The target was SH3 domain-binding glutamic acid-rich-like protein: MPIIPATWKAEIIKKKQQDVLGFLEANKIGFEEKDIAANEENRKWMRENVPENSRPATGYPLPPQIFNESQYRGDYDAFFEARENNAVYAFLGLTAPPGSKEAEAQAKQQA

The starting design was a 72-residue minibinder: PSEEEERREKEEFIDEIVEVLVEELKKEGEVTEEDIEELREKMLELFPYKPPVKEEGGKPGIYILLLGNFNQ

In silico complex, binder last:
């Protein structure tokens, strides 16, 4: 009975969190971790600031959730898409480093 | 809040996440009590309670809301 073990759901959450943090560290992007399990204020903040359209049908958005200060940027799927499009700095609300592929793409992409 | 109460609050939140994951699993097949307990134990293993380290460094910027893994 090859059914994906239930424990893989937990491993996926950990892996997604590590993927986001690892990218930020590799690119020397400053960030702060906010533990939503141990801090009720972080849970309340997440519920108040994650848009309804970004929530799963089950009612609670799964970590990781990415913010720039108080502005919601997205979840793992949004982060992954931004990385695929060389638009991670824009996704984070940051200016891409000069000379990077993303900075050149941003300079050519006018609204 | 005592360390014991903080540990309890973390475990309760983990149970909420487990409920979300169980509902997803039920859409794909039958979920046993053993499956739920294994998932819960795995969540606690991956995200163990640790006394909080003060993280307010005064560094505005990117915040990652996540399940605690303070020492990667």
């Amino acid at each position: 009975m090859p059914i994906i073990p239930a424990t893989w759901k937990a491993e996926i959450i950990k892996k997604k969190q590590q993927d986001v943090l690892g990218f930020l560290e590799a690119n020397k992007i400053g960030f702060e971790e906010k533990d939503i399990a141990a801090n009720e204020e972080n849970r309340k903040w997440m519920r108040e600031n994650v848009p309804e359209n970004s929530r799963p049908a089950t009612g609670y958005p799964l970590p990781p959730q990415i913010f720039n200060e108080s502005q919601y940027r997205g979840d793992y799927d949004a982060f992954f898409e931004a990385r695929e499009n060389n638009a991670v700095y824009a996704f984070l609300g940051l200016t891409a480093p000069p000379g990077s592929k993303e900075a050149e793409a941003q300079a050519k992409q006018q609204a | 809040p005592s360390e014991e109460e903080e540990r309890r609050e973390k475990e309760e939140f983990i149970d909420e996440i487990v409920e979300v994951l169980v509902e997803e699993l039920k859409k794909e097949g039958e979920v046993t009590e053993e499956d739920i307990e294994e998932l819960r134990e795995k969540m606690l293993e991956l995200f163990p309670y640790k006394p909080p380290v003060k993280e307010e460094g005064g560094k505005p910027g990117i915040y990652i809301l996540l399940l605690g893994n303070f020492n990667q």

The binder's two helices lay against the target helix bearing A6, K9, A10 and I13, and the first also reached target Y60 and L62. A binder strand, I62 to L67, made backbone hydrogen bonds with target E32, K34 and I36 on one side and target Q65 and F67 on the other.

Every structure and binding outcome here was predicted from a modelled interface, and none was measured. Each mutant was made from the best binder so far, called the parent sequence, and its mutations were kept only if predicted binding improved.

With K10E, K59R and L67Q, predicted binding worsened. Binder position 10 lost its salt bridge to target D35, while position 67 lost its packing against target P63 and its backbone hydrogen bond to target Q17. A new salt bridge from binder R59 to target E33 apparently did not compensate.

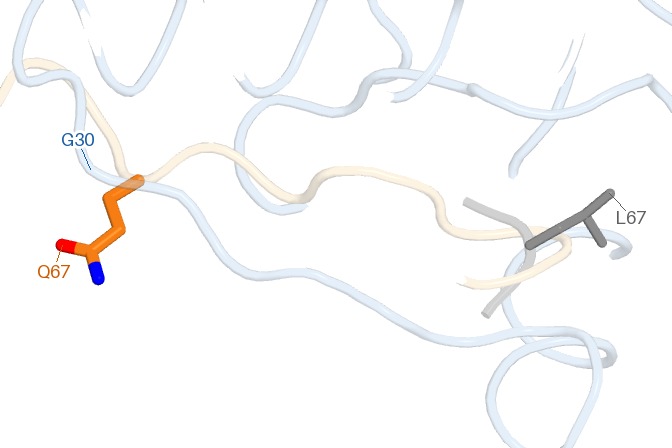
L67Q near target G30, with the old binder laid onto the new pose, the old side chain gray, the new one orange and the target blue. Dashes in these pictures mark polar contacts in a single prediction; the text goes by what most predictions agree on, which may be fewer bonds.

Between the parent sequence and the K10M, K42I, L65Q mutant, the better predicted binder was the parent. The salt bridges to target D35 and E11 disappeared. Glutamine at binder position 65 kept the backbone pairing but lost target W45, and its polar amide may have suited that largely hydrophobic pocket poorly.

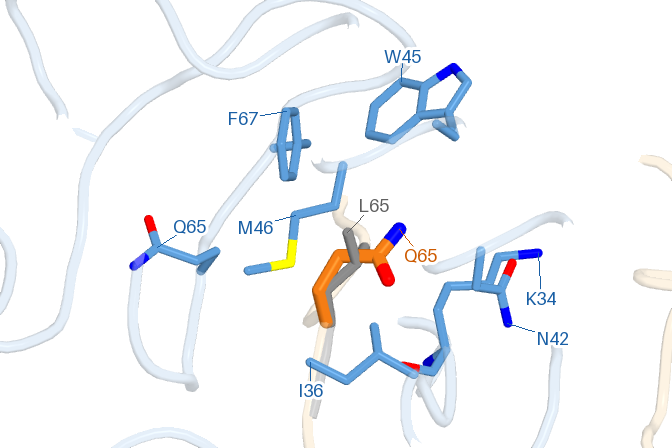
L65Q among target I36, W45, M46 and F67.

Versus the parent sequence, the L66V mutant was predicted to bind about equally well. The shorter valine no longer reached target L21 or E33 but kept the backbone bonds to target K34 and I36, suggesting that strand pairing mattered more here than reach.

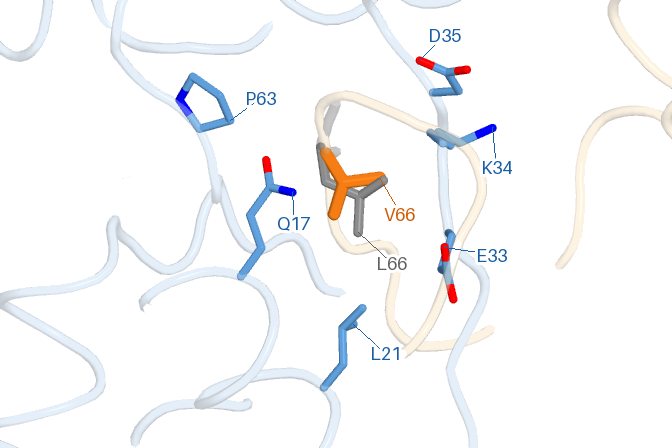
L66V beside target Q17, L21, E33 and K34.

The computed effect of L46M on binding was neutral. Methionine, another hydrophobic residue of similar size, covered target A10, E11 and K14 as leucine had.

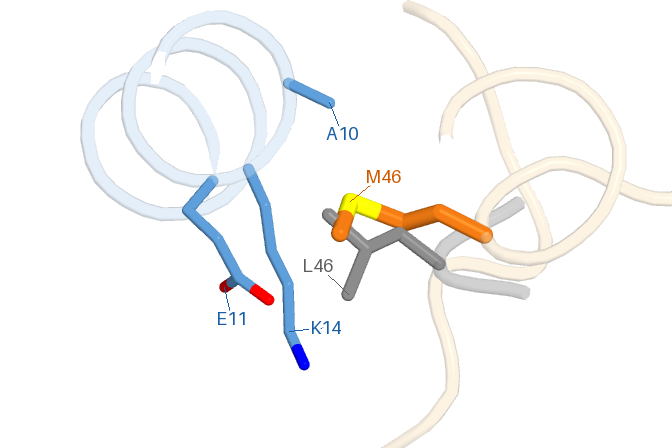
L46M against target A10, E11 and K14.

Modelled binding with E23S, L39M and E55F weakened. Binder position 23 still only grazed the target, methionine at 39 added target K9 to its contact with A6, and phenylalanine at 55 settled against target E32. These added contacts did not explain the decline.

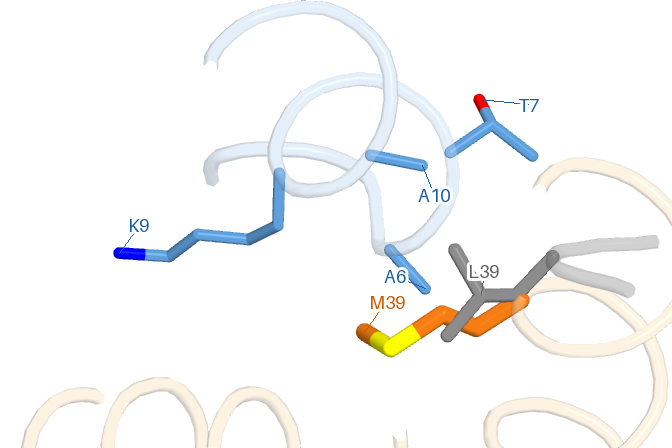
L39M near target A6, T7, K9 and A10.

Of the parent sequence and the L65Y mutant, the mutant was the better predicted binder, and it became the new parent. Tyrosine kept leucine's contacts with target K34, I36, W45, M46 and F67 and also reached N42. Its ring probably filled the pocket more fully, with a hydroxyl suited to the polar edge. Elsewhere, binder E16 gained a salt bridge to target R47, and binder I64 and L67 gained packing.

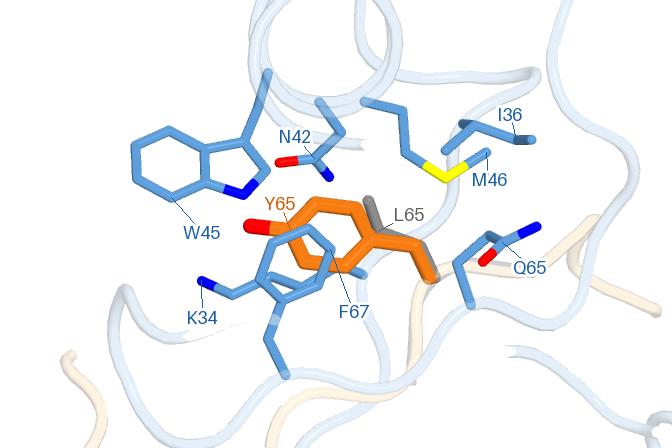
L65Y among target I36, N42, W45, M46 and F67.

Compared with the parent sequence, the E16Q, Y63F mutant was expected to be an equally good binder. Phenylalanine retained the contacts with target E32, K34 and E69, so this tyrosine's hydroxyl seemed dispensable. Glutamine gave up the salt bridge to target R47 without evident net cost.

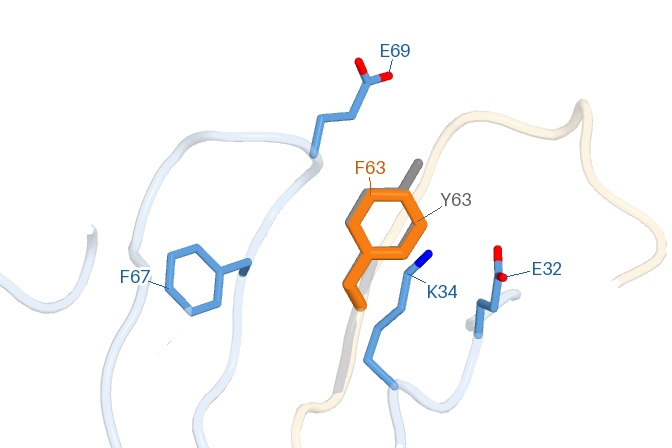
Y63F beside target E32, K34, F67 and E69.

Together, E16Q and F70S had a neutral effect on predicted binding. The bridge to target R47 again appeared expendable. Binder F70 had only brushed target D35, so little was lost when serine made no lasting contact.

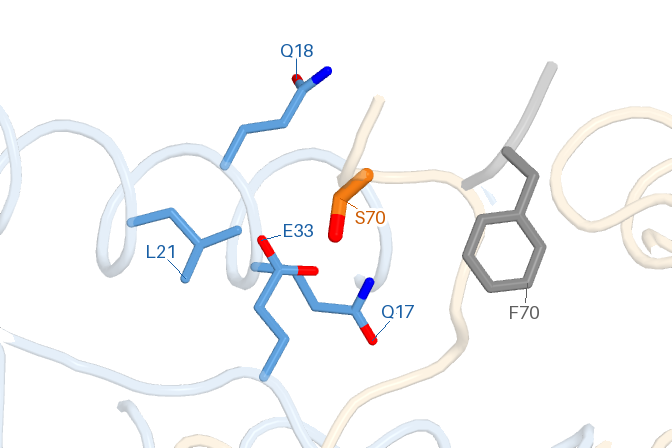
F70S near target Q17, Q18, L21 and E33, with the old binder laid onto the new pose.

With G29Q, P60Y and G61P, predicted binding improved, and all three were carried forward. Where glycine had made no stable contact, binder Q29 packed against target I4 and hydrogen-bonded to its backbone. Binder position 60 moved from target E69 to G30, F31 and E32, gaining a backbone hydrogen bond to the last. Proline at 61 kept the backbone bond to target E69 and added packing there. Replacing two glycines may also have stiffened the loops, but no single mutation could be credited.

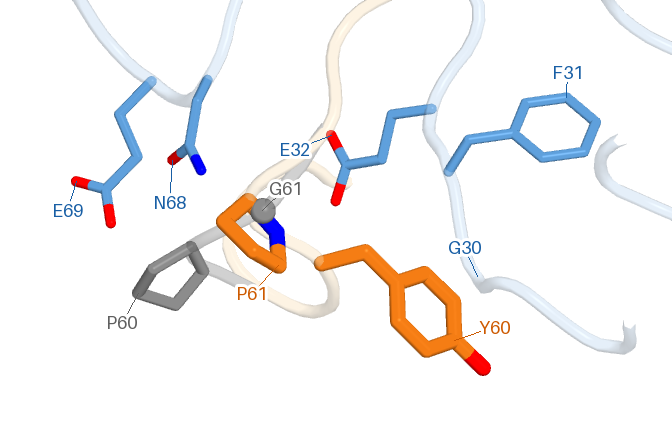
G61P and P60Y beside target G30, F31, E32, N68 and E69.

Between the parent sequence and the E16L mutant, neither was predicted to bind better. Leucine traded the salt bridge with target R47 for packing against target Y60, further suggesting that this position did not need a charge.

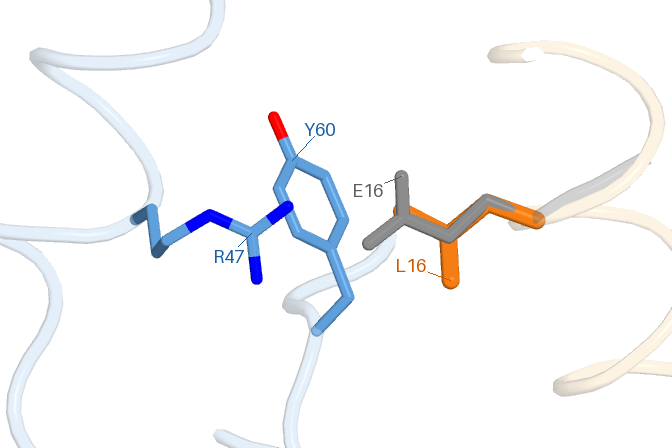
E16L near target R47 and Y60.

Versus the parent sequence, the E9S, L46Y, E56N mutant was the weaker binder in the model. Serine replaced a like-charge approach to target E40 with a hydrogen bond to target R43, tyrosine added target K14, and binder position 56 stayed peripheral. Those changes looked harmless, but binder V20 and L21 lost contacts with target P56, G59 and L62, so a shift in helix packing may have been responsible.

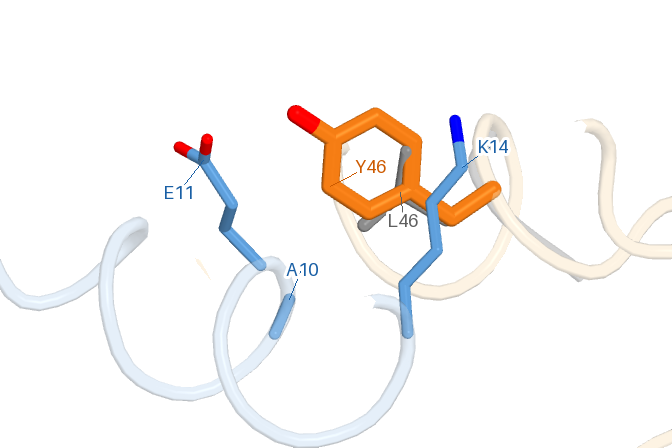
L46Y against target A10, E11 and K14.

The predicted effect of E6L with K10H was favorable, and both entered the parent sequence. Binder position 6 had no persistent target contact before or after, and histidine at 10 only skimmed target A37, where lysine had packed. The contacts did not account for the gain.

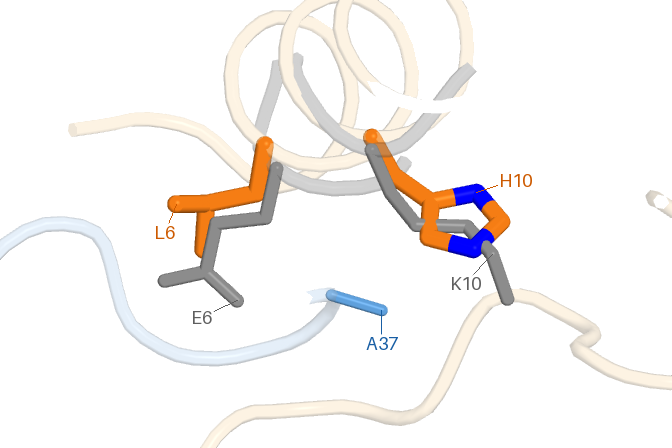
K10H and E6L, shown with target A37.

With Y65S and N71W, computed binding worsened greatly. Serine kept the backbone bond to target Q65, but of tyrosine's packing partners only target M46 remained. Tryptophan at 71 made just a glancing contact with target Q18. The emptied pocket was the likelier cause, although the mutations were not tested separately.

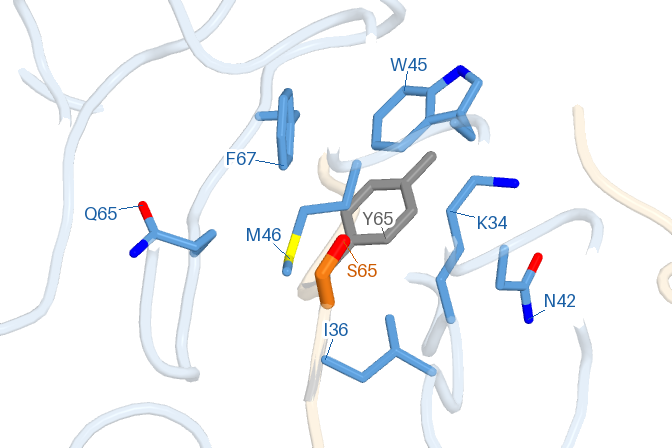
Y65S among target I36, N42, W45, M46 and F67.

Of the parent sequence and the L21F mutant, the parent was by far the better predicted binder. Phenylalanine touched target K9, I13 and L62 just as leucine had, but binder E16, V20 and L39 lost packing. The rigid ring was probably too bulky for this space and displaced the helices. Keeping the same neighbors does not guarantee the same fit.

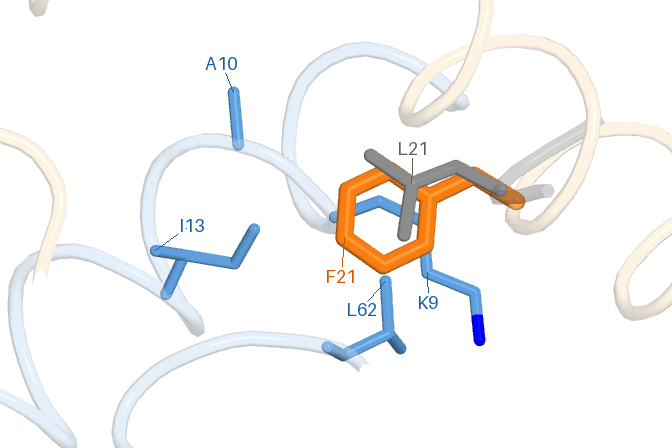
L21F among target K9, A10, I13 and L62.

Against the parent sequence, the P61Q mutant was predicted to bind about as well. Glutamine preserved the backbone bond and packing with target E69 and added a hydrogen bond to target N68. That bond brought no clear benefit, and proline's rigidity did not seem essential.

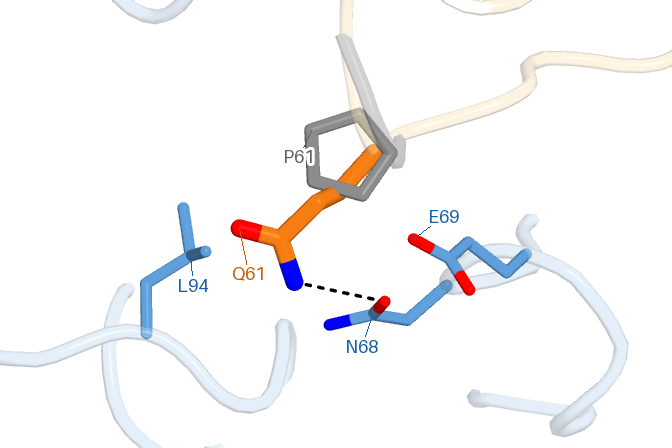
P61Q beside target N68, E69 and L94.

The modelled effect of the reversions Y60P and Y65L was strongly detrimental. Proline still lay against target G30, F31 and E32, but the backbone hydrogen bonds from binder positions 59 and 60 to target E32 vanished, perhaps in part because proline has no amide hydrogen to donate. Leucine at 65 lost target N42, undoing a mutation that had helped on its own.

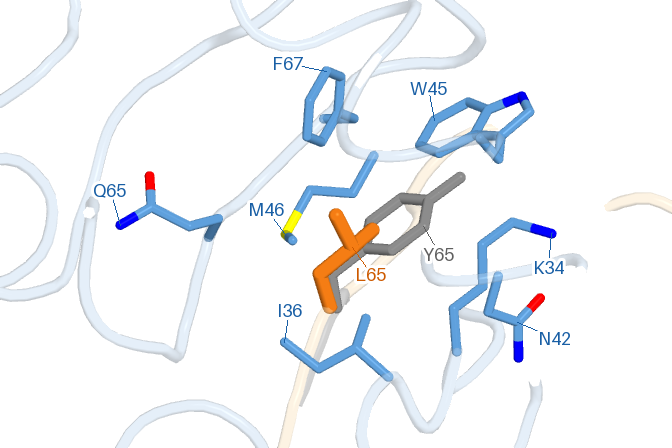
Y65L among target I36, N42, W45, M46 and F67.

Predicted binding with E24W and L67E fell sharply. Tryptophan replaced the salt bridge to target K9 with packing, although binder E28 picked up a bridge to that lysine. Glutamate at 67 lost target A37 and placed a charge against the nonpolar target I36 and P63, where shedding its water was probably costly. Either mutation could have contributed.

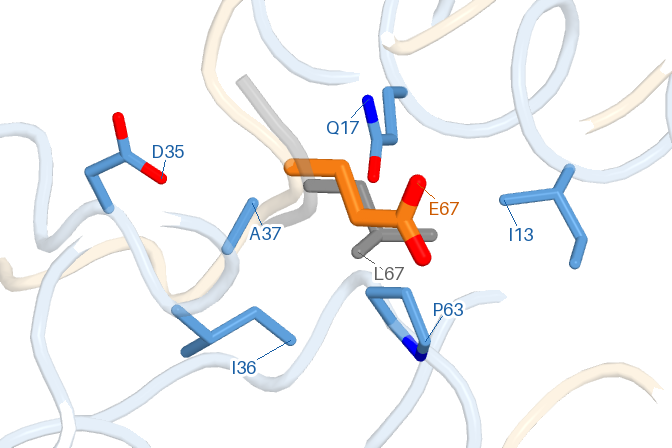
L67E near target Q17, I36, A37 and P63.

Between the parent sequence and the E9R, I17K, F47M mutant, the parent was expected to bind far better. Arginine lost the salt bridge to target R43. Lysine gave up isoleucine's packing against target Y60 and L62 and brought a positive charge near target R47, while methionine touched target A10 in place of I13 and K14. Binder F13 lost contacts too, suggesting broad disruption of the hydrophobic face.

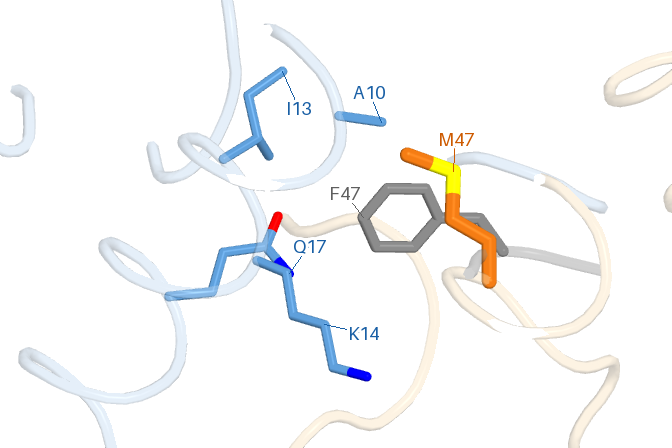
F47M near target A10, I13, K14 and Q17.

The best design overall carried E6L, K10H, G29Q, P60Y, G61P and L65Y, and was predicted to bind far better than the starting design, with a confidently modelled interface: PSEEELRREHEEFIDEIVEVLVEELKKEQEVTEEDIEELREKMLELFPYKPPVKEEGGKYPIYIYLLGNFNQ

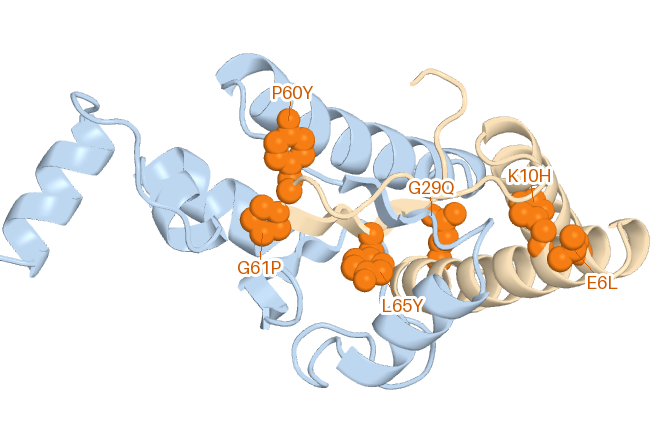
The final complex, with the target pale blue, the binder pale orange and the side chains that differ from the start as orange spheres.

For this target, the predictions favored a binder strand paired along both edges, with hydrophobic side chains at 62, 64, 66 and 67, an aromatic ring at 63, and above all tyrosine at 65, reaching target N42, W45 and M46. On the binder's first helix, they favored a nonpolar face of F13, I17, V20 and L21, supported by binder M43, L46 and F47 and flanked by salt bridges to target K9 and E11. Binder Q29, Y60 and P61 helped as a group, as did L6 and H10 for reasons the contacts left unclear.

Binder positions 16, 61 and 66 tolerated the substitutions tried, and 46 accepted methionine. The predictions argued directly against phenylalanine at binder position 21. On the less direct evidence of combined mutations, they also disfavored serine or glutamine at 65, polar or charged residues at 67, lysine at 17 and a return to proline at 60.